Client: The target is a metallophosphoesterase from Rhizobiaceae, possibly just one domain of it: MREEHVFAIGDVHGRADLLGPLLATIEDRAAEMEVDFSVVFLGDIIDHGPCSKVALDLVEETLVRTPGSKLILGNHDWFPLRILHELTGSDQDLALDYWISEIGGWATLLSYDFDPETFSVRDLERHFPTSHLDIFRTAANYVELPRHILVHAGLAPDVPLAQQTSRDLMWIREPFLSTPFDFGKVVVHGHSVTRSLRCEIATHRTGIDTGAYETNKLSAIHIKPDGSAAFLQTNSMITCIVEEVDPVYI

The starting nanobody is: QVQLVESGGGLVQPGGSLRLSCAASGFTPGLSLNGWYRQAPGKQRELVARFRRLRRSEYADSVKGRFTISGDNAKNTVYLQMNSLKPEDTAVYYCNAIVFEIPDPGSYEDYWGQGTQVTVSS

Predicted structure:
Amino acid sequence: MREEHVFAIGDVHGRADLLGPLLATIEDRAAEMEVDFSVVFLGDIIDHGPCSKVALDLVEETLVRTPGSKLILGNHDWFPLRILHELTGSDQDLALDYWISEIGGWATLLSYDFDPETFSVRDLERHFPTSHLDIFRTAANYVELPRHILVHAGLAPDVPLAQQTSRDLMWIREPFLSTPFDFGKVVVHGHSVTRSLRCEIATHRTGIDTGAYETNKLSAIHIKPDGSAAFLQTNSMITCIVEEVDPVYI
Amino acid sequence: QVQLVESGGGLVQPGGSLRLSCAASGFTPGLSLNGWYRQAPGKQRELVARFRRLRRSEYADSVKGRFTISGDNAKNTVYLQMNSLKPEDTAVYYCNAIVFEIPDPGSYEDYWGQGTQVTVSS
């Protein structure tokens, strides 16, 4: 039995044009190494960028075709579920307006050929693809590996993993980012864009959100069974290519 | 603390006009001015108009075509222009703002002004 390799992918935000080549490179890399692999998306597949629908199609295909692959729910991915299944009445309308108008949901709706100006809670219920909602509904809150914890945003310091709240898992920045608390494993996370535009390694965490929708840099970490890691990043100056790159230690 | 200050209410004859103003004071990240509600004596508070910065604003059926909501994001202010006023419009008008909870913007708090009386006497 070949040992499993894990590729974790940072925030996509509608950049299907970067995600496609990155996934293809991951497949080629695993085939060349003759290893089994899985992909873990760290969430925030939708919003901001132009191609959220196609990005979710790629995630869906990966979850079906590559055994052991998972989506971790990001804070942006959660809004459709929150609106439909956790809120009622006018609270739904308010949250929908916030999602569309304030945090990039406008672009998500455009990618489905919906009209963001008039899109309603009823439209979300009736017309948003069930298969894409199911990807979010069945998403994980985190993925635990022997030496790493994969999460969308991070972990609250001094809180055991089993007691972490969904709020922190999807939204935390401080004190997680700056407090080198020993969680027992290295926390791999997205959500907070690295300042260097490279993946960043600190004592307690590895940040892999390289700001894809604004920078054209979509990053993945390749975690090997021995706990060592390599980093892949897109570069789309003329065409989208994927390179192995060095991280920045901070 | 967020404070909402309404102004512009008063006594007016049927067919008249009033312009309500609501300004938010205090610093609070994530504040969104939502709009106007009203409550007549013995009735429940009802939505009058909801301000939407980028999307079509919402109006109660009873005020469509007569009332117009608008906003000035630079001043943290929302306005309700009320034309062709009727005795049925007599109520206390309340400004509403929402503060979405960060890091969980799916949760939010309502903030309400003290209310401004609008009276349309025949």
């Amino acid at each position: 039995m070949r040992e499993e390799h894990v590729f974790a992918i940072g925030d996509v935000h509608g950049r299907a044009d970067l995600l496609g080549p990155l996934l293809a490179t991951i497949e080629d890399r695993a085939a060349e190494m003759e290893v089994d692999f899985s992909v873990v998306f760290l969430g925030d597949i939708i919003d901001h960028g132009p191609c959220s629908k196609v990005a979710l199609d790629l995630v869906e295909e990966t979850l079906v075709r590559t055994p052991g692959s998972k989506l971790i729910l990001g804070n942006h991915d959660w809004f459709p579920l929150r609106i439909l299944h956790e809120l009622t009445g006018s609270d739904q309308d308010l949250a929908l307006d916030y999602w569309i108008s304030e945090i990039g949901g406008w672009a998500t709706l455009l990618s489905y050929d919906f009209d963001p100006e008039t899109f309603s809670v009823r439209d979300l219920e009736r017309h948003f693809p069930t298969s894409h909602l199911d990807i979010f509904r069945t998403a994980a809150n985190y993925v635990e590996l022997p030496r790493h914890i994969l999460v969308h945003a991070g972990l609250a310091p001094d809180v055991p993993l089993a007691q972490q709240t969904s709020r922190d898992l999807m939204w935390i920045r401080e004190p997680f980012l700056s407090t080198p608390f020993d969680f027992g494993k290295v926390v791999v996370h997205g959500h907070s864009v690295t300042r260097s535009l490279r993946c960043e390694i600190a004592t307690h965490r590895t940040g892999i959100d390289t700001g894809a929708y604004e920078t054209n840099k979509l990053s993945a970490i390749h975690i090997k069974p021995d706990g060592s890691a390599a980093f892949l990043q897109t570069n789309s100056m003329i065409t989208c290519i994927v390179e192995e790159v060095d991280p920045v230690y901070i | 603390q967020v404070q909402l200050v309404e102004s512009g209410g008063g006594l007016v004859q049927p067919g008249g006009s009033l312009r309500l103003s609501c300004a938010a004071s205090g610093f609070t990240p994530g504040l969104s001015l939502n709009g106007w509600y009203r409550q007549a004596p013995g009735k429940q508070r009802e939505l009058v108009a909801r301000f939407r910065r980028l999307r079509r604003s919402e109006y109660a059926d009873s005020v469509k075509g007569r009332f117009t909501i608008s906003g000035d994001n630079a001043k943290n202010t929302v306005y309700l222009q009320m034309n062709s006023l009727k005795p049925e419009d007599t109520a206390v008008y309340y400004c509403n703002a929402i503060v979405f909870e960060i890091p969980d913007p799916g949760s939010y708090e309502d903030y309400w002004g003290q209310g401004t009386q609008v009276t349309v006497s025949s």

Consultant: Every structure and every effect on binding here comes from prediction, so each is presumably a reasonable guess, but none is a measurement.

Client: Numbering sequentially along each chain, what does R to I at position 52, in the nanobody's CDR2, do?

Consultant: Predicted binding is much weaker. R52 lies against D97 on a target helix, and with isoleucine no reliable pose emerges. A long, positive side chain probably suits that acidic neighbour better than a branched hydrocarbon. The starting design remains the current lead.

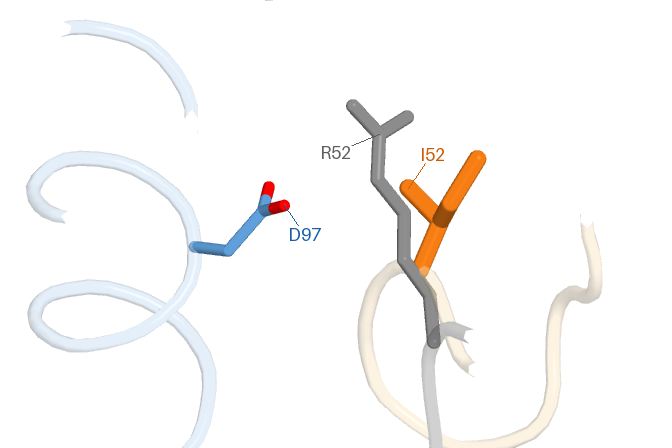
R to I at position 52 beside target D97, with the old side chain gray, the new one orange and target residues blue. Each close-up shows one of several predicted models, with close polar atoms joined by dashes; some don't hold up in repeat predictions, and the text doesn't count them.

Client: What about L to Y at position 54 in CDR2, together with three CDR3 edits: E to D at position 101, I to L at position 102 and S to N at position 107?

Consultant: The modelled interaction gets stronger. L54 rested on target S101, whereas Y54 lies against target W106 and forms a backbone-to-backbone hydrogen bond with target E117. Binder positions 101 and 102 had no lasting contacts; now D101 makes a salt bridge with target R167, and L102 meets the target's aromatic Y98 and W171. Position 107 gives up a faint touch on target R82. No single edit can be credited, and all four enter the current lead.

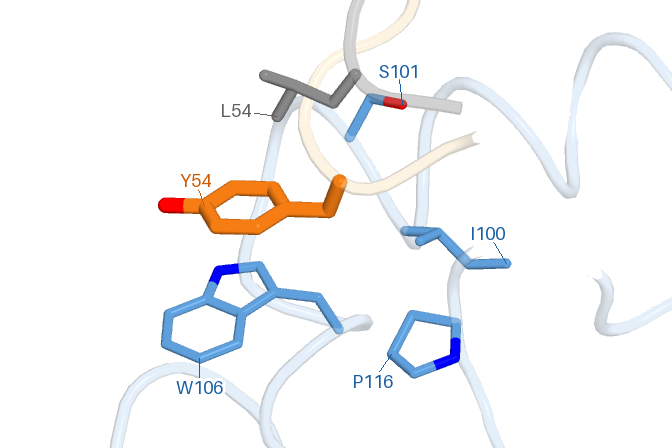
L to Y at position 54, with target I100, S101, W106 and P116.

Client: And P to L at position 105, in CDR3?

Consultant: This design is predicted to bind more tightly. Proline sat against target F79, R82 and A95; leucine keeps F79 and A95 and reaches W78. Binder D104 also gains a backbone hydrogen bond to target R82. A longer, more adaptable nonpolar side chain may fit this largely hydrophobic patch better. The edit is carried forward.

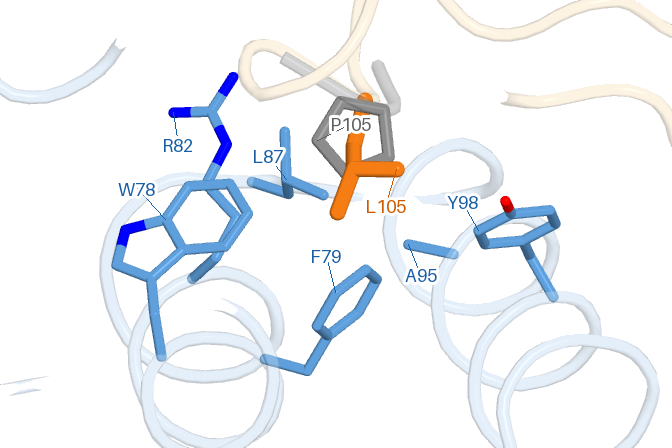
P to L at position 105, with target W78, F79, R82, L87, A95 and Y98.

Client: How does a trial fare with G to L at position 30, R to P at position 52, L to F at position 105 and G to N at position 106?

Consultant: The predicted effect is strongly negative, and the nanobody cannot be placed with confidence. Binder R52 had a salt bridge with target D97, L105 filled the hydrophobic patch, and both glycines only grazed the target. Losing R52 is a plausible cause, given the isoleucine result, but any of the four could contribute. None is kept.

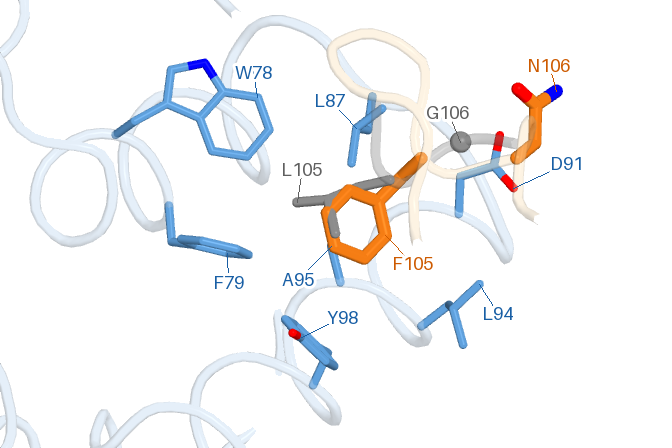
L to F at position 105 and G to N at position 106, with target W78, F79, L87, D91, L94, A95 and Y98.

Client: What happens with R to K at position 53, in CDR2?

Consultant: The modelled interaction gets much weaker. R53 lay against target S101 and hydrogen-bonded to it through the backbone. Lysine instead forms a salt bridge with target E102, while binder S32 loses its hydrogen bond to that residue and binder Y54 loses its backbone bond to target E117. Positive charge alone seems insufficient here, and arginine stays.

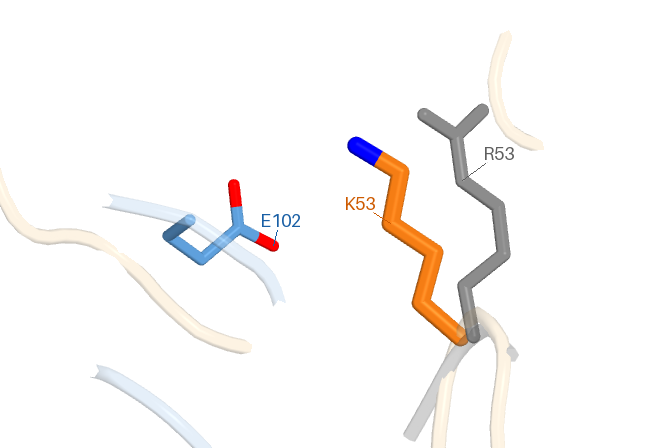
R to K at position 53 near target E102, with the old binder laid onto the new pose.

Client: And D to S at position 104, in CDR3?

Consultant: Predicted binding is about the same. Serine gives up aspartate's salt bridge with target R82 but keeps the backbone hydrogen bond to it. That charge pair apparently adds little, and the current lead retains D104.

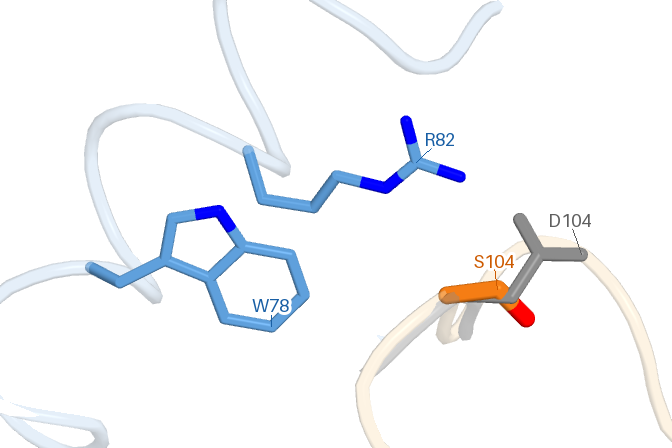
D to S at position 104, with target W78 and R82.

Client: What does P to G at position 103, next door, do?

Consultant: The predicted effect is positive. Proline rested against target W78, R167 and W171, while glycine only brushes the first two, and binder D104 loses its backbone bond to target R82. These contacts do not explain the gain; perhaps a freer backbone lets CDR3 settle more comfortably. G103 joins the current lead.

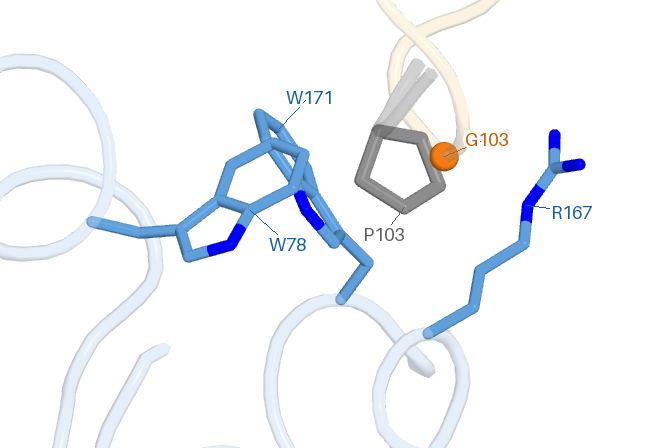
P to G at position 103, with target W78, R167 and W171.

Client: How about R to F at position 55, in CDR2?

Consultant: That variant is predicted to bind far more weakly. R55 forms a salt bridge with target D97, lies along target I100 and hydrogen-bonds to the backbone of P116 and F119 in a target loop. Phenylalanine touches target I100, W106, P116 and F119, but its ring can make none of those polar bonds. Binder Y54 and R56 also lose their backbone bonds to target E117. Arginine seems to fasten CDR2 to helix and loop at once, and it is retained.

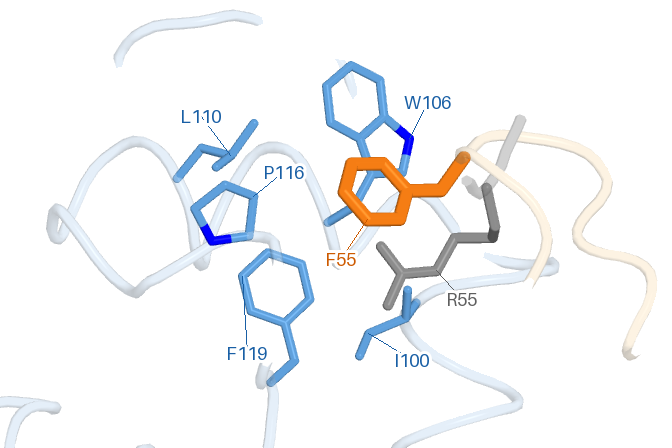
R to F at position 55, with target I100, W106, L110, P116 and F119 and the old binder laid onto the new pose.

Client: And L to W at position 102, in CDR3?

Consultant: Predicted binding is much weaker. Leucine touches both Y98 and W171 of the target. Tryptophan keeps W171 and adds a backbone hydrogen bond to target R167, but loses Y98, and binder F100 parts from target A95. The large ring may push CDR3 away from the helix carrying those two residues. Leucine stays.

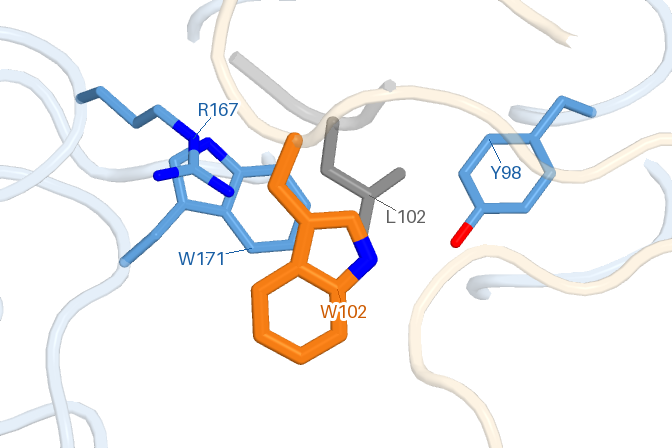
L to W at position 102, with target Y98, R167 and W171.

Client: What comes of S to M at position 32, in CDR1?

Consultant: The modelled interaction gets stronger. Serine touched only E102 of the target, with a hydrogen bond. Methionine gives up that bond but stretches across target L94, D97, Y98 and E102, and binder R53 gains a salt bridge with E102. A long, flexible, nonpolar side chain probably covers this helix face better. M32 becomes part of the current lead.

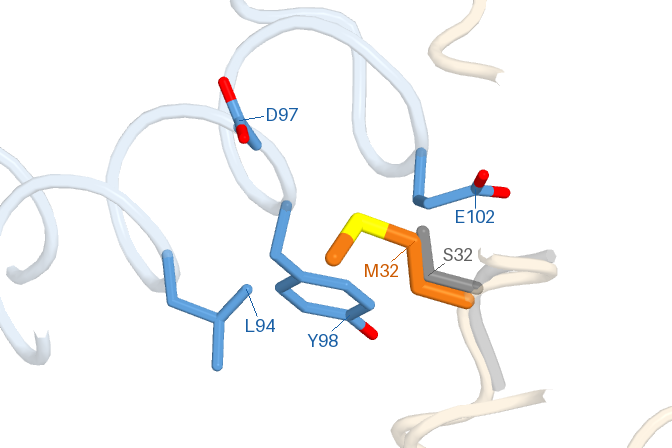
S to M at position 32, with target L94, D97, Y98 and E102.

Client: And R to S at position 53?

Consultant: The predicted effect is strongly negative. Serine touches target S101 and W106, but lacks arginine's backbone bond to S101 and salt bridge with target E102. Binder R55 loses target D97 and I100, although R56 picks up D97, and binder Y54 again loses its bond to target E117. Together with the lysine trial, this suggests R53 helps hold its neighbours in position. The edit is dropped.

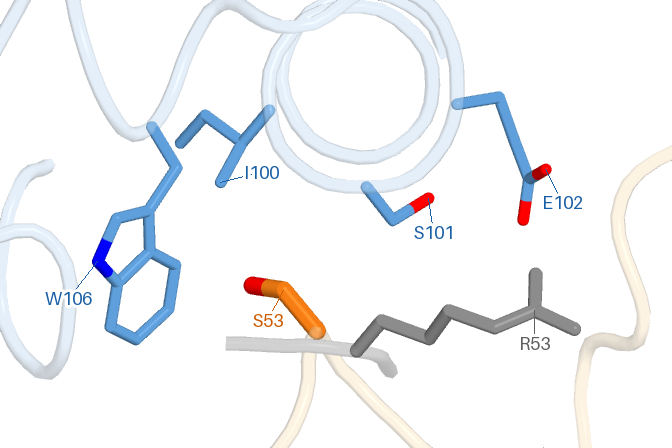
R to S at position 53, with target I100, S101, E102 and W106.

Client: What about M to G at position 32?

Consultant: Predicted binding is weaker. Glycine hardly reaches target Y98 and E102, and binder L33 takes over contact with target L94, D97 and Y98. In CDR3, L102 and G103 lose backbone bonds to target R82. Methionine outdoes both serine and glycine, which supports a need for side-chain reach here, and it stays.

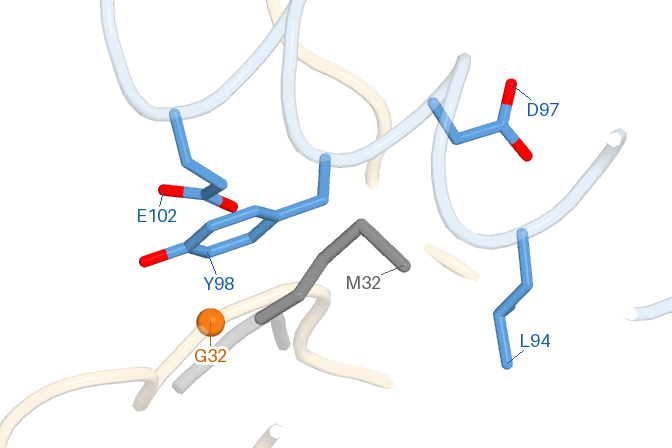
M to G at position 32, with target L94, D97, Y98 and E102.

Client: How does Y to E at position 54 fare?

Consultant: The modelled interaction gets much weaker. Glutamate still touches target W106, but the backbone bond to target E117 disappears. A negative charge is probably unwelcome near that acidic residue, and glutamate offers tryptophan less nonpolar surface than a ring does. The current lead keeps Y54.

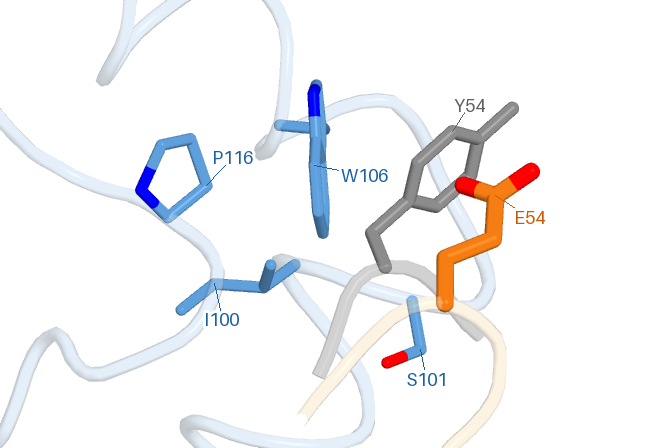
Y to E at position 54, with target I100, S101, W106 and P116.

Client: Suppose a trial combines Y to S at position 54, G to F at position 103, L to M at position 105 and G to Q at position 106?

Consultant: It is predicted to bind far more weakly, and the pose shifts. In CDR3, F103 adds contacts with target W78, R167 and W171, among others; M105 slides from target F79 and R82 toward D91 and L94; and Q106 hydrogen-bonds to target D91. In CDR2, however, S54 loses target W106 and only grazes E117, R52 loses target D97, and R53 loses its backbone bond to target S101. The CDR3 contacts seem not to compensate, though no edit can be singled out. All four are discarded.

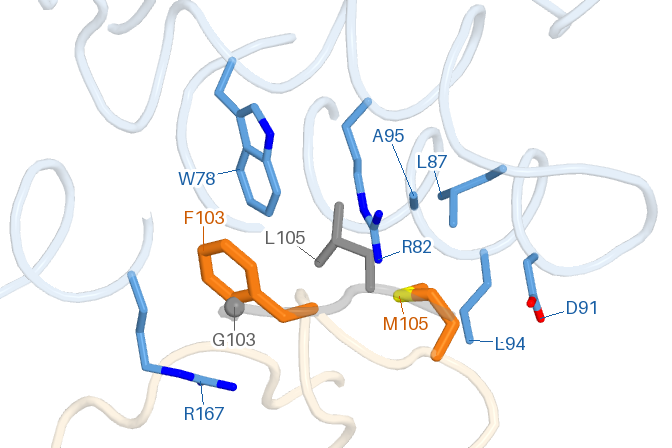
L to M at position 105 and G to F at position 103, with target W78, R82, L87, D91, L94, A95 and R167.

Client: And F to E at position 100, in CDR3?

Consultant: Predicted binding is much weaker, with no dependable pose. Phenylalanine lies on target L94, A95 and Y98. Glutamate would put a charge on that nonpolar surface, close to the target's acidic D91 and D97, which is likely costly. F100 stays.

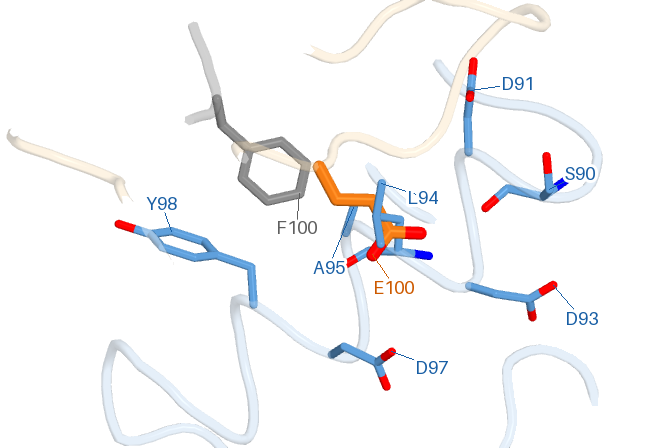
F to E at position 100, with target S90, D91, D93, L94, A95, D97 and Y98 and the variant laid onto the earlier design's pose.

Client: Which design is best overall?

Consultant: The current lead, carrying M32, Y54, D101, L102, G103, L105 and N107, has a confidently modelled interface and is predicted to bind far more tightly than the start: QVQLVESGGGLVQPGGSLRLSCAASGFTPGLMLNGWYRQAPGKQRELVARFRRYRRSEYADSVKGRFTISGDNAKNTVYLQMNSLKPEDTAVYYCNAIVFDLGDLGNYEDYWGQGTQVTVSS

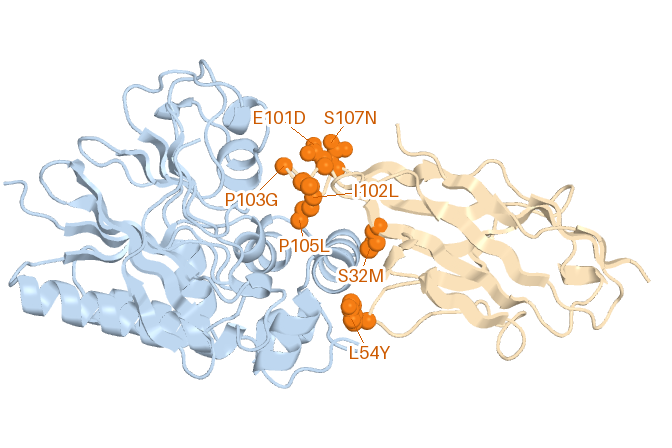
The whole final complex, with the target pale blue, the binder pale orange and side chains that differ from the start as orange spheres.

Client: What does this target want from a binder?

Consultant: The predictions favor arginines at binder positions 52, 53 and 55, facing target D97 and E102 and the backbone of the P116 to F119 loop, with tyrosine at 54 against target W106. They also favor nonpolar cover for the helix bearing target L94, A95 and Y98 and the nearby F79 and W171: methionine at binder position 32, phenylalanine at 100 and leucines at 102 and 105. Glycine is preferred to proline at 103, while the charge at 104 appears dispensable. Binder D101 pairs with target R167, and binder Y108 with target D91, though neither is tested alone.

The predictions argue against replacing those arginines, even with lysine at 53, and against glutamate at 54 or 100, tryptophan at 102 or a tiny residue at 32. A new contact is little reassurance when an edit disturbs the bonds holding CDR2 in place.